# A nanobody against a Megasphaera DUF192 protein

The site on this DUF192 domain-containing protein from Megasphaera posed a mixed chemical problem. Exposed hydrophobic side chains lay beside a strand whose backbone needed hydrogen-bond partners, with charges of both signs nearby. A binder had to cover the greasy surface without stranding the polar groups.

Target sequence, possibly one domain of the protein: MKQICAVHAAGKPEVRLYVADSFWERLRGLLGTRQLPARTGLLLKHCNSIHMFFMHYGIDVVYVDKHFRIVKLVQNLRPWQISGCLKAVHTIEVPVGTIAAMGWKLQEPLFL

Starting nanobody: QVQLQESGGGLVQAGDSLRLSCAASGRTINFDLMGWFRQAPGKEREFVAASARKTYYADSVKGRFTISRNNAKNTVYLQMNSLKPEDTAVYYCVALTFADSSSPYHGIASVYWGQGTQVTVSS

Predicted structure:
């Protein structure tokens, strides 16, 4: 089952997130070959670390705590890298350039 | 609780071979992936090789390096043949488990890094 939610910082544009779940294998194949459209992304719930082994281009990564406050930002995480944040509860993956375009900053809450 | 210990680094001449080892100690965990990254001075840490369900190699080392693994000992090895000066780096061992046990995509449940071992290849 596919789930979608949306997040935004106060006064900033919304980003639509696909919620990663047990049907992720098919979508993984698509993400390995092309980026998601602008203002879309992936939400990995209860996940504070990721790997890029199967990707062909970079992403931006947003780490949030249990209240969706931004605790770490990584711009242009490239293929075959590993990234994580021990303080994070969830990980948000978005196309390269999204962090800059949205103006997201450390400590900002993201509203659902 | 889990510690990774690398060994086997050193100074060699171009064309030589080295074998790196990395053993996990502490609580026994069945890692989904064990592998190697390296970092040369002034450069970012880069992927070298990984052993999971399959083996994976960076293009720059294919055909020269071979990764192997002893799951019973939680140990990974990197056989490095035909070494070149550009292989000079600190080599870091990594071991991790995937967040989705049925399909390994992006998420990591646990990750451990070694302290690194220096490999220097002179011309």
């Amino acid at each position: 089952m596919k789930q979608i939610c949306a997040v935004h910082a106060a006064g900033k544009p919304e980003v639509r997130l696909y919620v990663a779940d047990s049907f992720w294998e098919r979508l993984r194949g698509l993400l390995g070959t092309r980026q998601l459209p602008a203002r879309t992304g992936l939400l990995l719930k209860h996940c504070n670390s990721i790997h890029m082994f199967f990707m062909h281009y970079g992403i931006d990564v947003v780490y949030v705590d249990k209240h969706f406050r931004i605790v770490k930002l990584v711009q242009n995480l490239r293929p075959w890298q590993i990234s994580g944040c021990l303080k994070a509860v969830h990980t948000i993956e978005v196309p390269v350039g999204t962090i800059a375009a949205m103006g997201w900053k450390l400590q900002e809450p993201l509203f659902l | 609780q889990v510690q990774l210990q690398e060994s086997g680094g050193g100074l060699v001449q171009a064309g030589d071979s080295l074998r790196l080892s990395c053993a996990a100690s502490g609580r026994t965990i069945n890692f989904d992936l064990m592998g190697w990254f390296r970092q040369a001075p002034g450069k970012e840490r880069e992927f070298v090789a990984a052993s999971a369900r399959k083996t994976y190699y960076a293009d720059s080392v294919k055909g020269r390096f071979t990764i192997s693994r002893n799951n019973a000992k939680n140990t990974v090895y990197l056989q490095m043949n035909s070494l070149k000066p550009e292989d000079t780096a600190v080599y870091y061992c990594v071991a991790l488990t995937f967040a989705d046990s049925s399909s390994p995509y992006h998420g990591i449940a646990s990750v451990y890094w070694g302290q690194g071992t220096q490999v220097t290849v002179s011309s």

Every structure and effect on binding described here was computed, and none was measured. Numbering is sequential along each chain rather than by an antibody scheme.

In the starting model, the binder's Leu33, Phe37, Phe47, Tyr56 and Trp113 covered a target patch formed by Phe53, Phe54, Trp80 and Ile82. CDR3 paired with the target strand running from Ser49 to His51. Each candidate was built on, and compared with, the best design so far, called the working design.

## CDR3 along the target strand

The first candidate was S103Q + Y105H + I108E. Ser103 had rested on target Glu25, Tyr105 had grazed target His51, and Ile108 had lain along the strand, bonding backbone to backbone with target Ser49. Much weaker binding was computed, and the starting design stayed. No reliable pose emerged. A carboxylate at 108 may have been costly to bury, though that swap was not isolated.

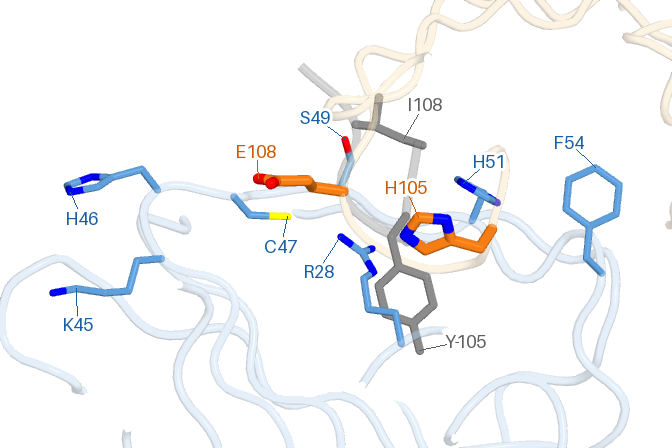
I108E and Y105H near target Ser49, His51 and Phe54, with old side chains gray, new ones orange and target residues blue. In every panel, a dashed line is a polar contact in that particular model; the text counts only contacts that most of the models share.

Next came S103N + P104D + Y105Q. Ser103 had contacted target Glu25, Pro104 had brushed target His51 and Phe54, and Tyr105 had just reached His51. With these installed, the binder was predicted to be inferior, and they were dropped. Its placement was uncertain, but trading two rings for flexible polar side chains may have loosened the loop.

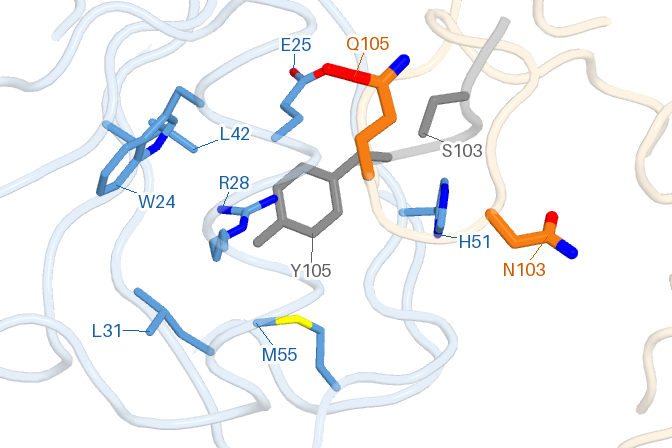
Y105Q and S103N near target Glu25, Arg28 and His51.

S102Y + P104S + H106L changed the noncontacting Ser102, the lightly engaged Pro104, and His106. That histidine had packed against target Ile50, Met55 and Glu93, hydrogen-bonded to Glu93, and paired its backbone with target His51. This candidate was expected to attach less firmly and was set aside. No dependable complex was modelled. Leucine has no side-chain donor for Glu93, which was one possible cost.

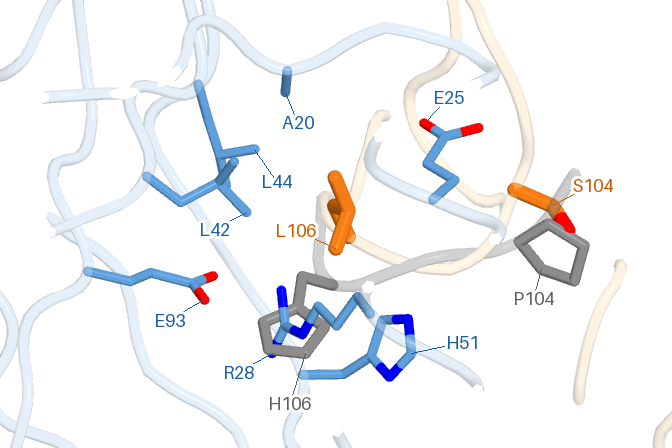
H106L and P104S near target Glu25, His51 and Glu93.

## The aromatic patch and the Glu93 pocket

Y56W + D100K + H106L + V111K reached into CDR2, where Tyr56 had rested on target Phe54 and Trp80. Asp100 had skimmed target Asp21, His106 had bonded to target Glu93, and Val111 had no lasting partner. Predicted binding was worse, so the working design stood. The pose was unresolved, and the missing donor at 106 was again only one suspect.

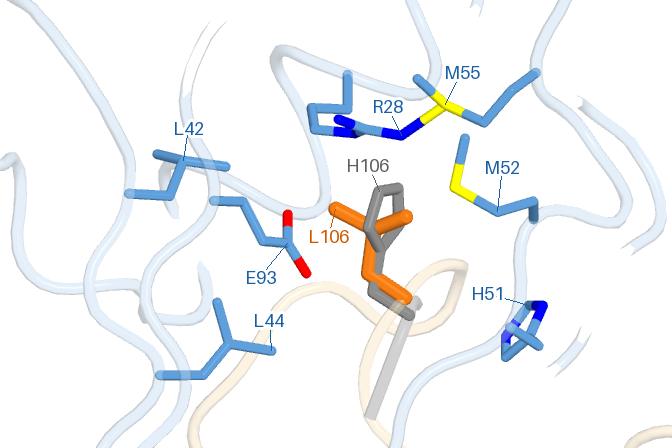
H106L near target His51, Met55 and Glu93.

In D100E + Y105R + H106F, the first two swaps replaced marginal contacts with target Asp21 and His51, and the third replaced the partner of target Glu93. The calculation gave far weaker binding, and the candidate was discarded. It had no trustworthy pose. Phenylalanine kept a ring at 106 but could not have supplied histidine's hydrogen bond.

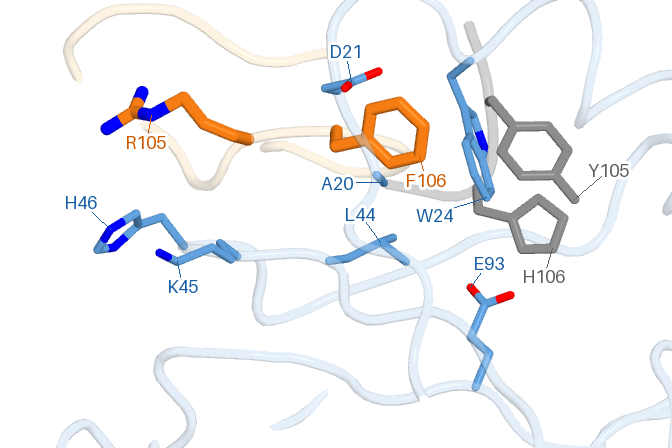
H106F and Y105R, overlaid on the working design's pose, near target Trp24, Leu44 and Glu93.

L33E + Y56F + D100S + Y105Q altered Leu33, which had packed on target Phe53, and Tyr56, which had covered target Phe54 and Trp80. Asp100 and Tyr105 had made only glancing contacts. The result was predicted to be a markedly poorer binder and was not kept. Without a credible pose the cause stayed open, although a charge against Phe53 seemed a likely liability.

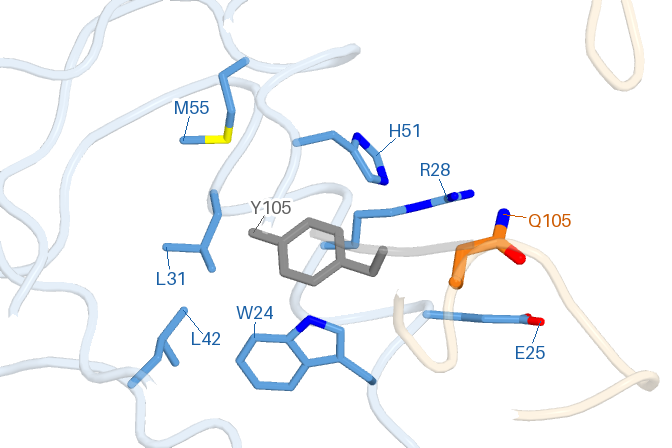
Y105Q, overlaid on the working design's pose, near target Glu25, Arg28 and His51.

Y56W + D100T + P104S + H106Y again changed the tyrosine on target Phe54 and Trp80 and the histidine at target Glu93, along with the peripheral Asp100 and Pro104. This binder was expected to hold much less firmly and was rejected. It could not be placed reliably. Tyrosine can donate a hydrogen bond, but perhaps from the wrong position, and the larger ring at 56 may also have interfered.

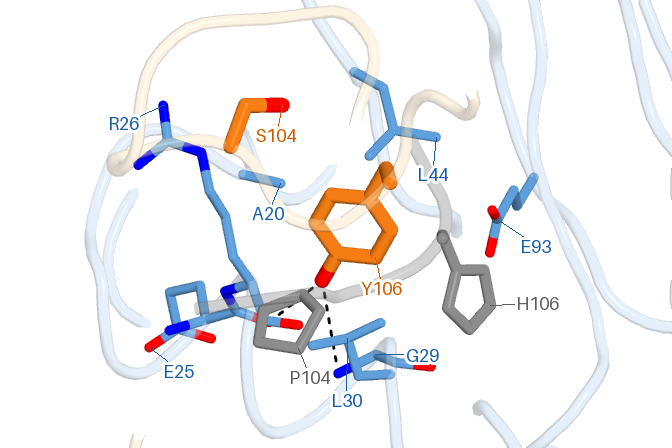
H106Y and P104S near target Glu25, Leu44 and Glu93.

## CDR3 between the helix and the strand

T97V + H106R + S110Y combined swaps at two noncontacting positions with another replacement of the histidine bonded to target Glu93. Modelled binding was essentially unaffected, and the working design was retained. Arg106 kept the backbone pairing with target His51 and formed a salt bridge with Glu93, but approached the positive target Arg28. Attraction and repulsion may have offset each other. Val97 and Tyr110 found no partners, while binder Leu96 settled on target Phe53.

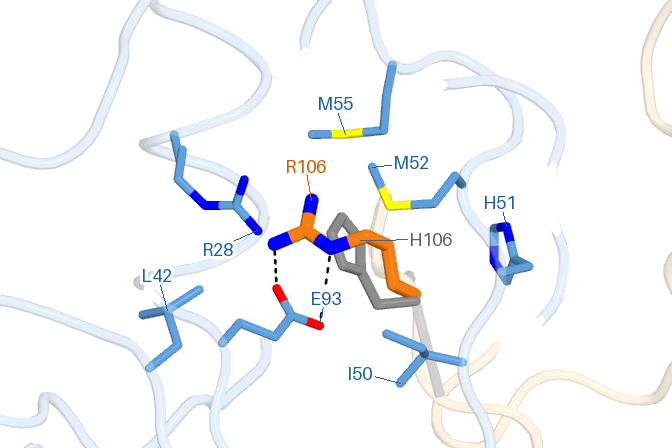
H106R near target Arg28, His51 and Glu93.

P104F + H106R + G107R changed His106, the lightly touching Pro104, and Gly107, which had skirted target Leu44, Cys47 and the strand. Tighter binding was computed, and this became the working design. Arg106 again bridged to target Glu93. Arg107 formed a salt bridge with target Glu25, hydrogen-bonded to the backbone of target Ala20 and Lys45, and lay against Leu44 and Cys47. Phe104 met target Arg26, Gly29 and Leu30, and binder Tyr105 reached target Ser22.

Because H106R had appeared in a neutral candidate, the gain plausibly came from 104 or 107. Arginine seemed well suited to the space beside the former glycine, offering a long stem for packing and a charged tip for the acceptors beyond.

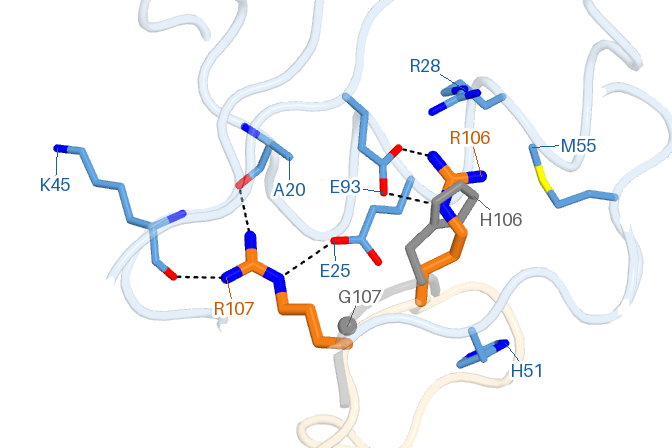
H106R and G107R near target Glu25, Lys45 and Glu93.

Y56F + R106T + R107K + I108F replaced the arginines paired with target Glu93 and Glu25, the isoleucine on the strand, and the tyrosine on target Phe54 and Trp80. A greatly inferior binder was predicted, so these swaps were abandoned. No convincing pose remained. Threonine was probably too short for Glu93, and lysine may not have reproduced the branching hydrogen bonds of Arg107.

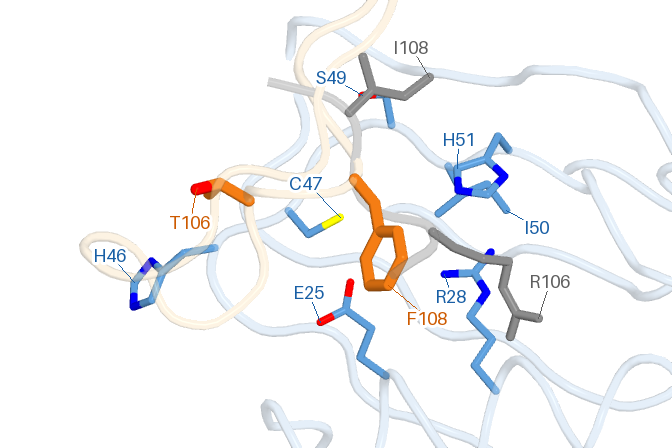
I108F and R106T near target Glu25, Ser49 and His51.

## The flanks of CDR3 and the strand contacts

S102N + S103P + V111L involved residues that had done little: Ser102 had grazed target Arg26, Ser103 had grazed target Phe54, and Val111 had no stable contact. This candidate was predicted to attach more firmly and became the working design. Leu111 now reached target Ile82, and binder Arg106 packed against target Arg28. Asn102 and Pro103 remained marginal. The longer leucine may have extended the hydrophobic cover while proline stiffened the loop, but their effects were not separated.

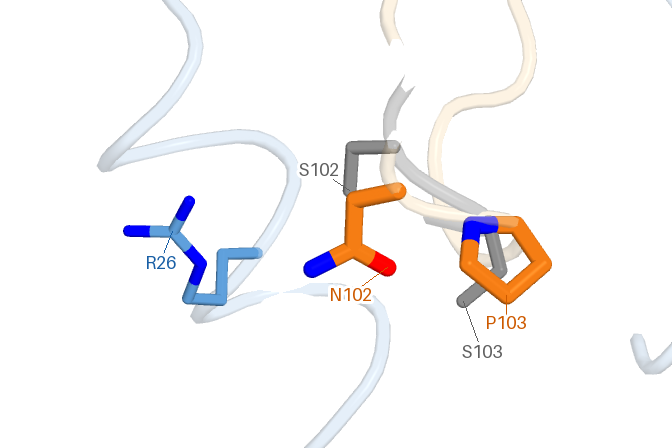
S103P and S102N near target Arg26.

P103Y + F104W + R106W put large rings in place of Pro103, which had skimmed target His51 and Phe54, Phe104, then on target Gly29, and Arg106, the partner of target Glu93. Binding was modelled as worse, and the working design was unchanged. The pose shifted, with Trp104 against target Ala20, Asp21 and Leu44, and Trp106 against target Arg28, His51 and Phe53 through Met55. The Glu93 salt bridge disappeared, as did the packing of binder Phe47 on Phe53 and binder Phe98 on His51. The new packing apparently did not repay those losses.

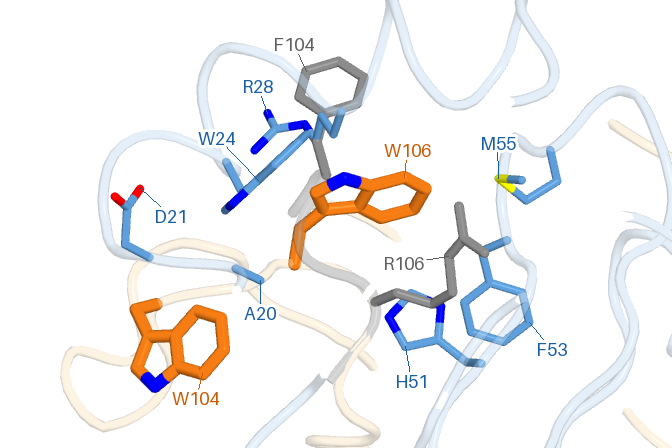
R106W and F104W near target Asp21, Arg28 and Phe53.

Y56W + L96I + F98M + I108L preserved hydrophobic character throughout. Tyr56 had covered target Phe54 and Trp80, Leu96 had brushed target Phe53 and Ile82, Phe98 had rested on target His51, and Ile108 had followed the strand. Computed binding fell sharply, and nothing was carried forward. No secure pose was available to explain it. Shape may have mattered, since isoleucine's β-branching favors strand conformations more than leucine does.

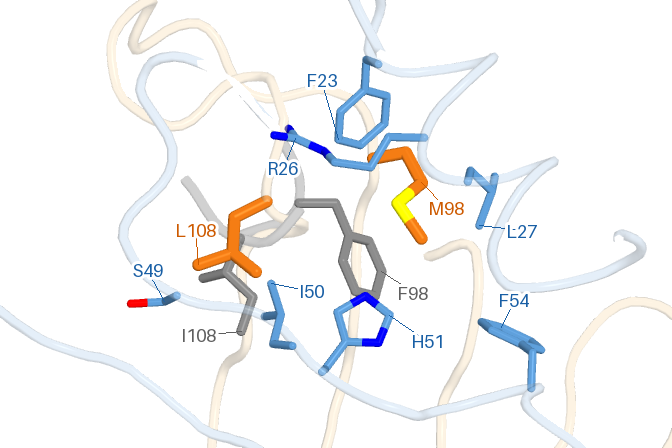
I108L and F98M near target Ser49, Ile50 and His51.

## The hydrophobic rim and position 106

A52I + T97I + S101G + S110Q changed binder residues that had all lacked steady target contacts. With these in place, a superior binder was predicted, and it became the working design. Ile52 in CDR2 packed on target Phe54, and the backbone of binder Pro103 gained a hydrogen bond to target His51. Covering more of the Phe54 ring was the simplest explanation, although the other swaps, still out of contact, could have reshaped CDR3.

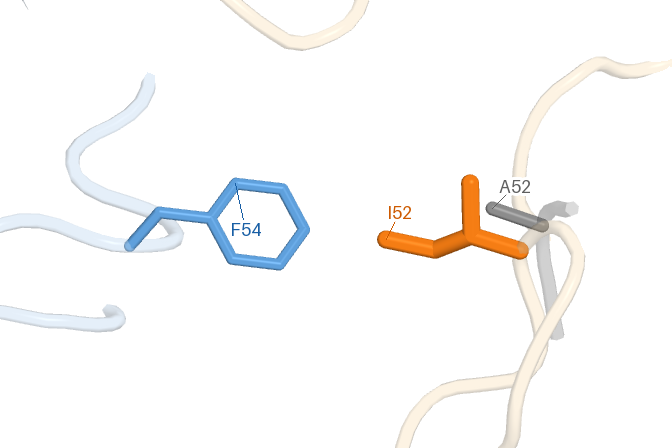
A52I beside target Phe54.

L33F + Y105I + R106Q + I108A followed. Leu33 had touched target Phe53, Tyr105 had spread across target Ser22, Glu25 and Arg26, Arg106 had bridged to target Glu93, and Ile108 had packed along the strand. The expected attachment was less firm, and the swaps were dropped. Phe33 still met Phe53, but Ile105 packed only on Glu25. Gln106 bonded to Glu93 without a charge, and Ala108 kept its backbone bond but lost its packing. Binder Phe47 also left Phe53. Backbone pairing seemed to need side-chain support.

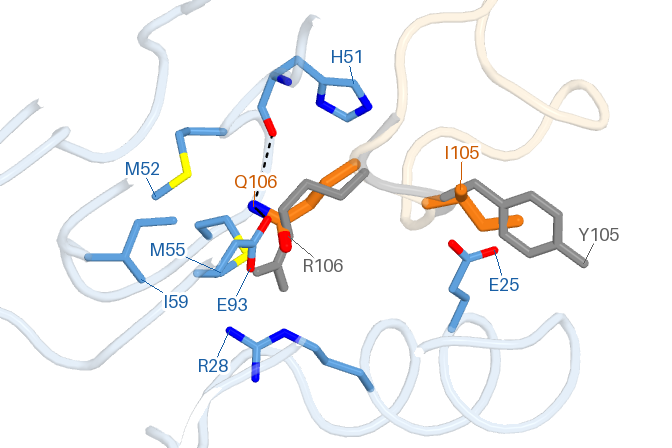
R106Q and Y105I near target Glu25, His51 and Glu93.

V94I + R106K + L111T changed Val94, which had grazed target Ile82, and Leu111, which had packed on it. Arg106 had paired with target Glu93 while lying against target Arg28, Ile50 and Met55. Predicted binding was worse, and the working design stayed. Lys106 preserved the salt bridge but lost Ile50 and Met55. Ile94 and Thr111 only skimmed Ile82, and binder Phe37 lost it, although binder Ile108 gained it and binder Leu96 gained target Phe53. Thinner packing at 106 or 111 could each have contributed.

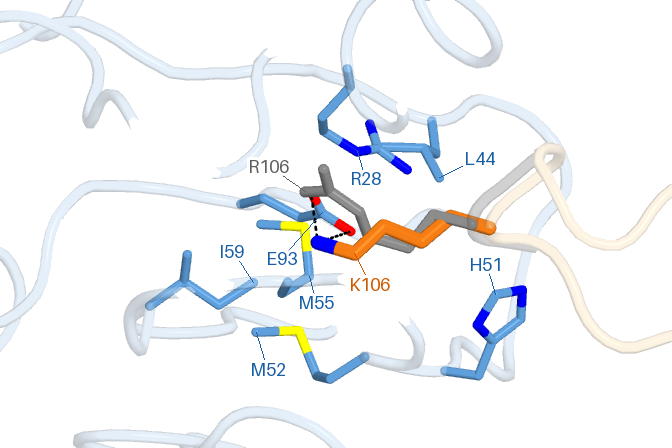
R106K near target Arg28, Met55 and Glu93.

## What the target wanted

The best design carried A52I + T97I + S101G + S102N + S103P + P104F + H106R + G107R + S110Q + V111L. It was predicted to bind far better than the start, with moderate confidence in the modelled interface.

Final nanobody: QVQLQESGGGLVQAGDSLRLSCAASGRTINFDLMGWFRQAPGKEREFVAASIRKTYYADSVKGRFTISRNNAKNTVYLQMNSLKPEDTAVYYCVALIFADGNPFYRRIAQLYWGQGTQVTVSS

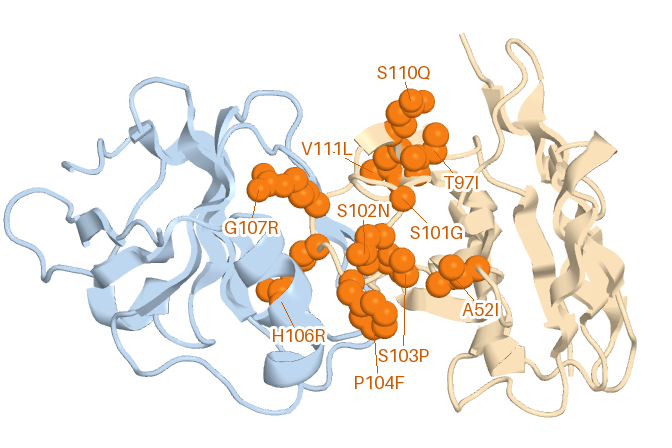
The final complex, with the target pale blue, the binder pale orange and side chains that differ from the start as orange spheres.

The predictions favored a CDR3 paired backbone to backbone with the target strand, through Arg106 to His51 and Ile108 to Ser49, with isoleucine also supplying packing. Position 106 suited a donor that both reached target Glu93 and packed on target Met55, as histidine and arginine did. Arg107 paired with target Glu25 and bonded to the target backbone. Tyr105 covered the helix, while Phe104 seemed less fixed, since its partners varied between models.

Around this loop, the models favored hydrophobic cover: binder Leu33, Phe37, Phe47 and Phe98 on target Phe53, Ile52 and Tyr56 on target Phe54, Phe47 and Tyr56 on target Trp80, and Leu111 and Trp113 on target Ile82.

Predicted gains came with candidates that enlarged side chains at underused positions. The predictions argued against nonpolar, short or bulky aromatic residues at 106, a charge at 33, and replacing Tyr56 or Ile108 even conservatively. Since every candidate combined several swaps, these preferences remained inferences about individual positions.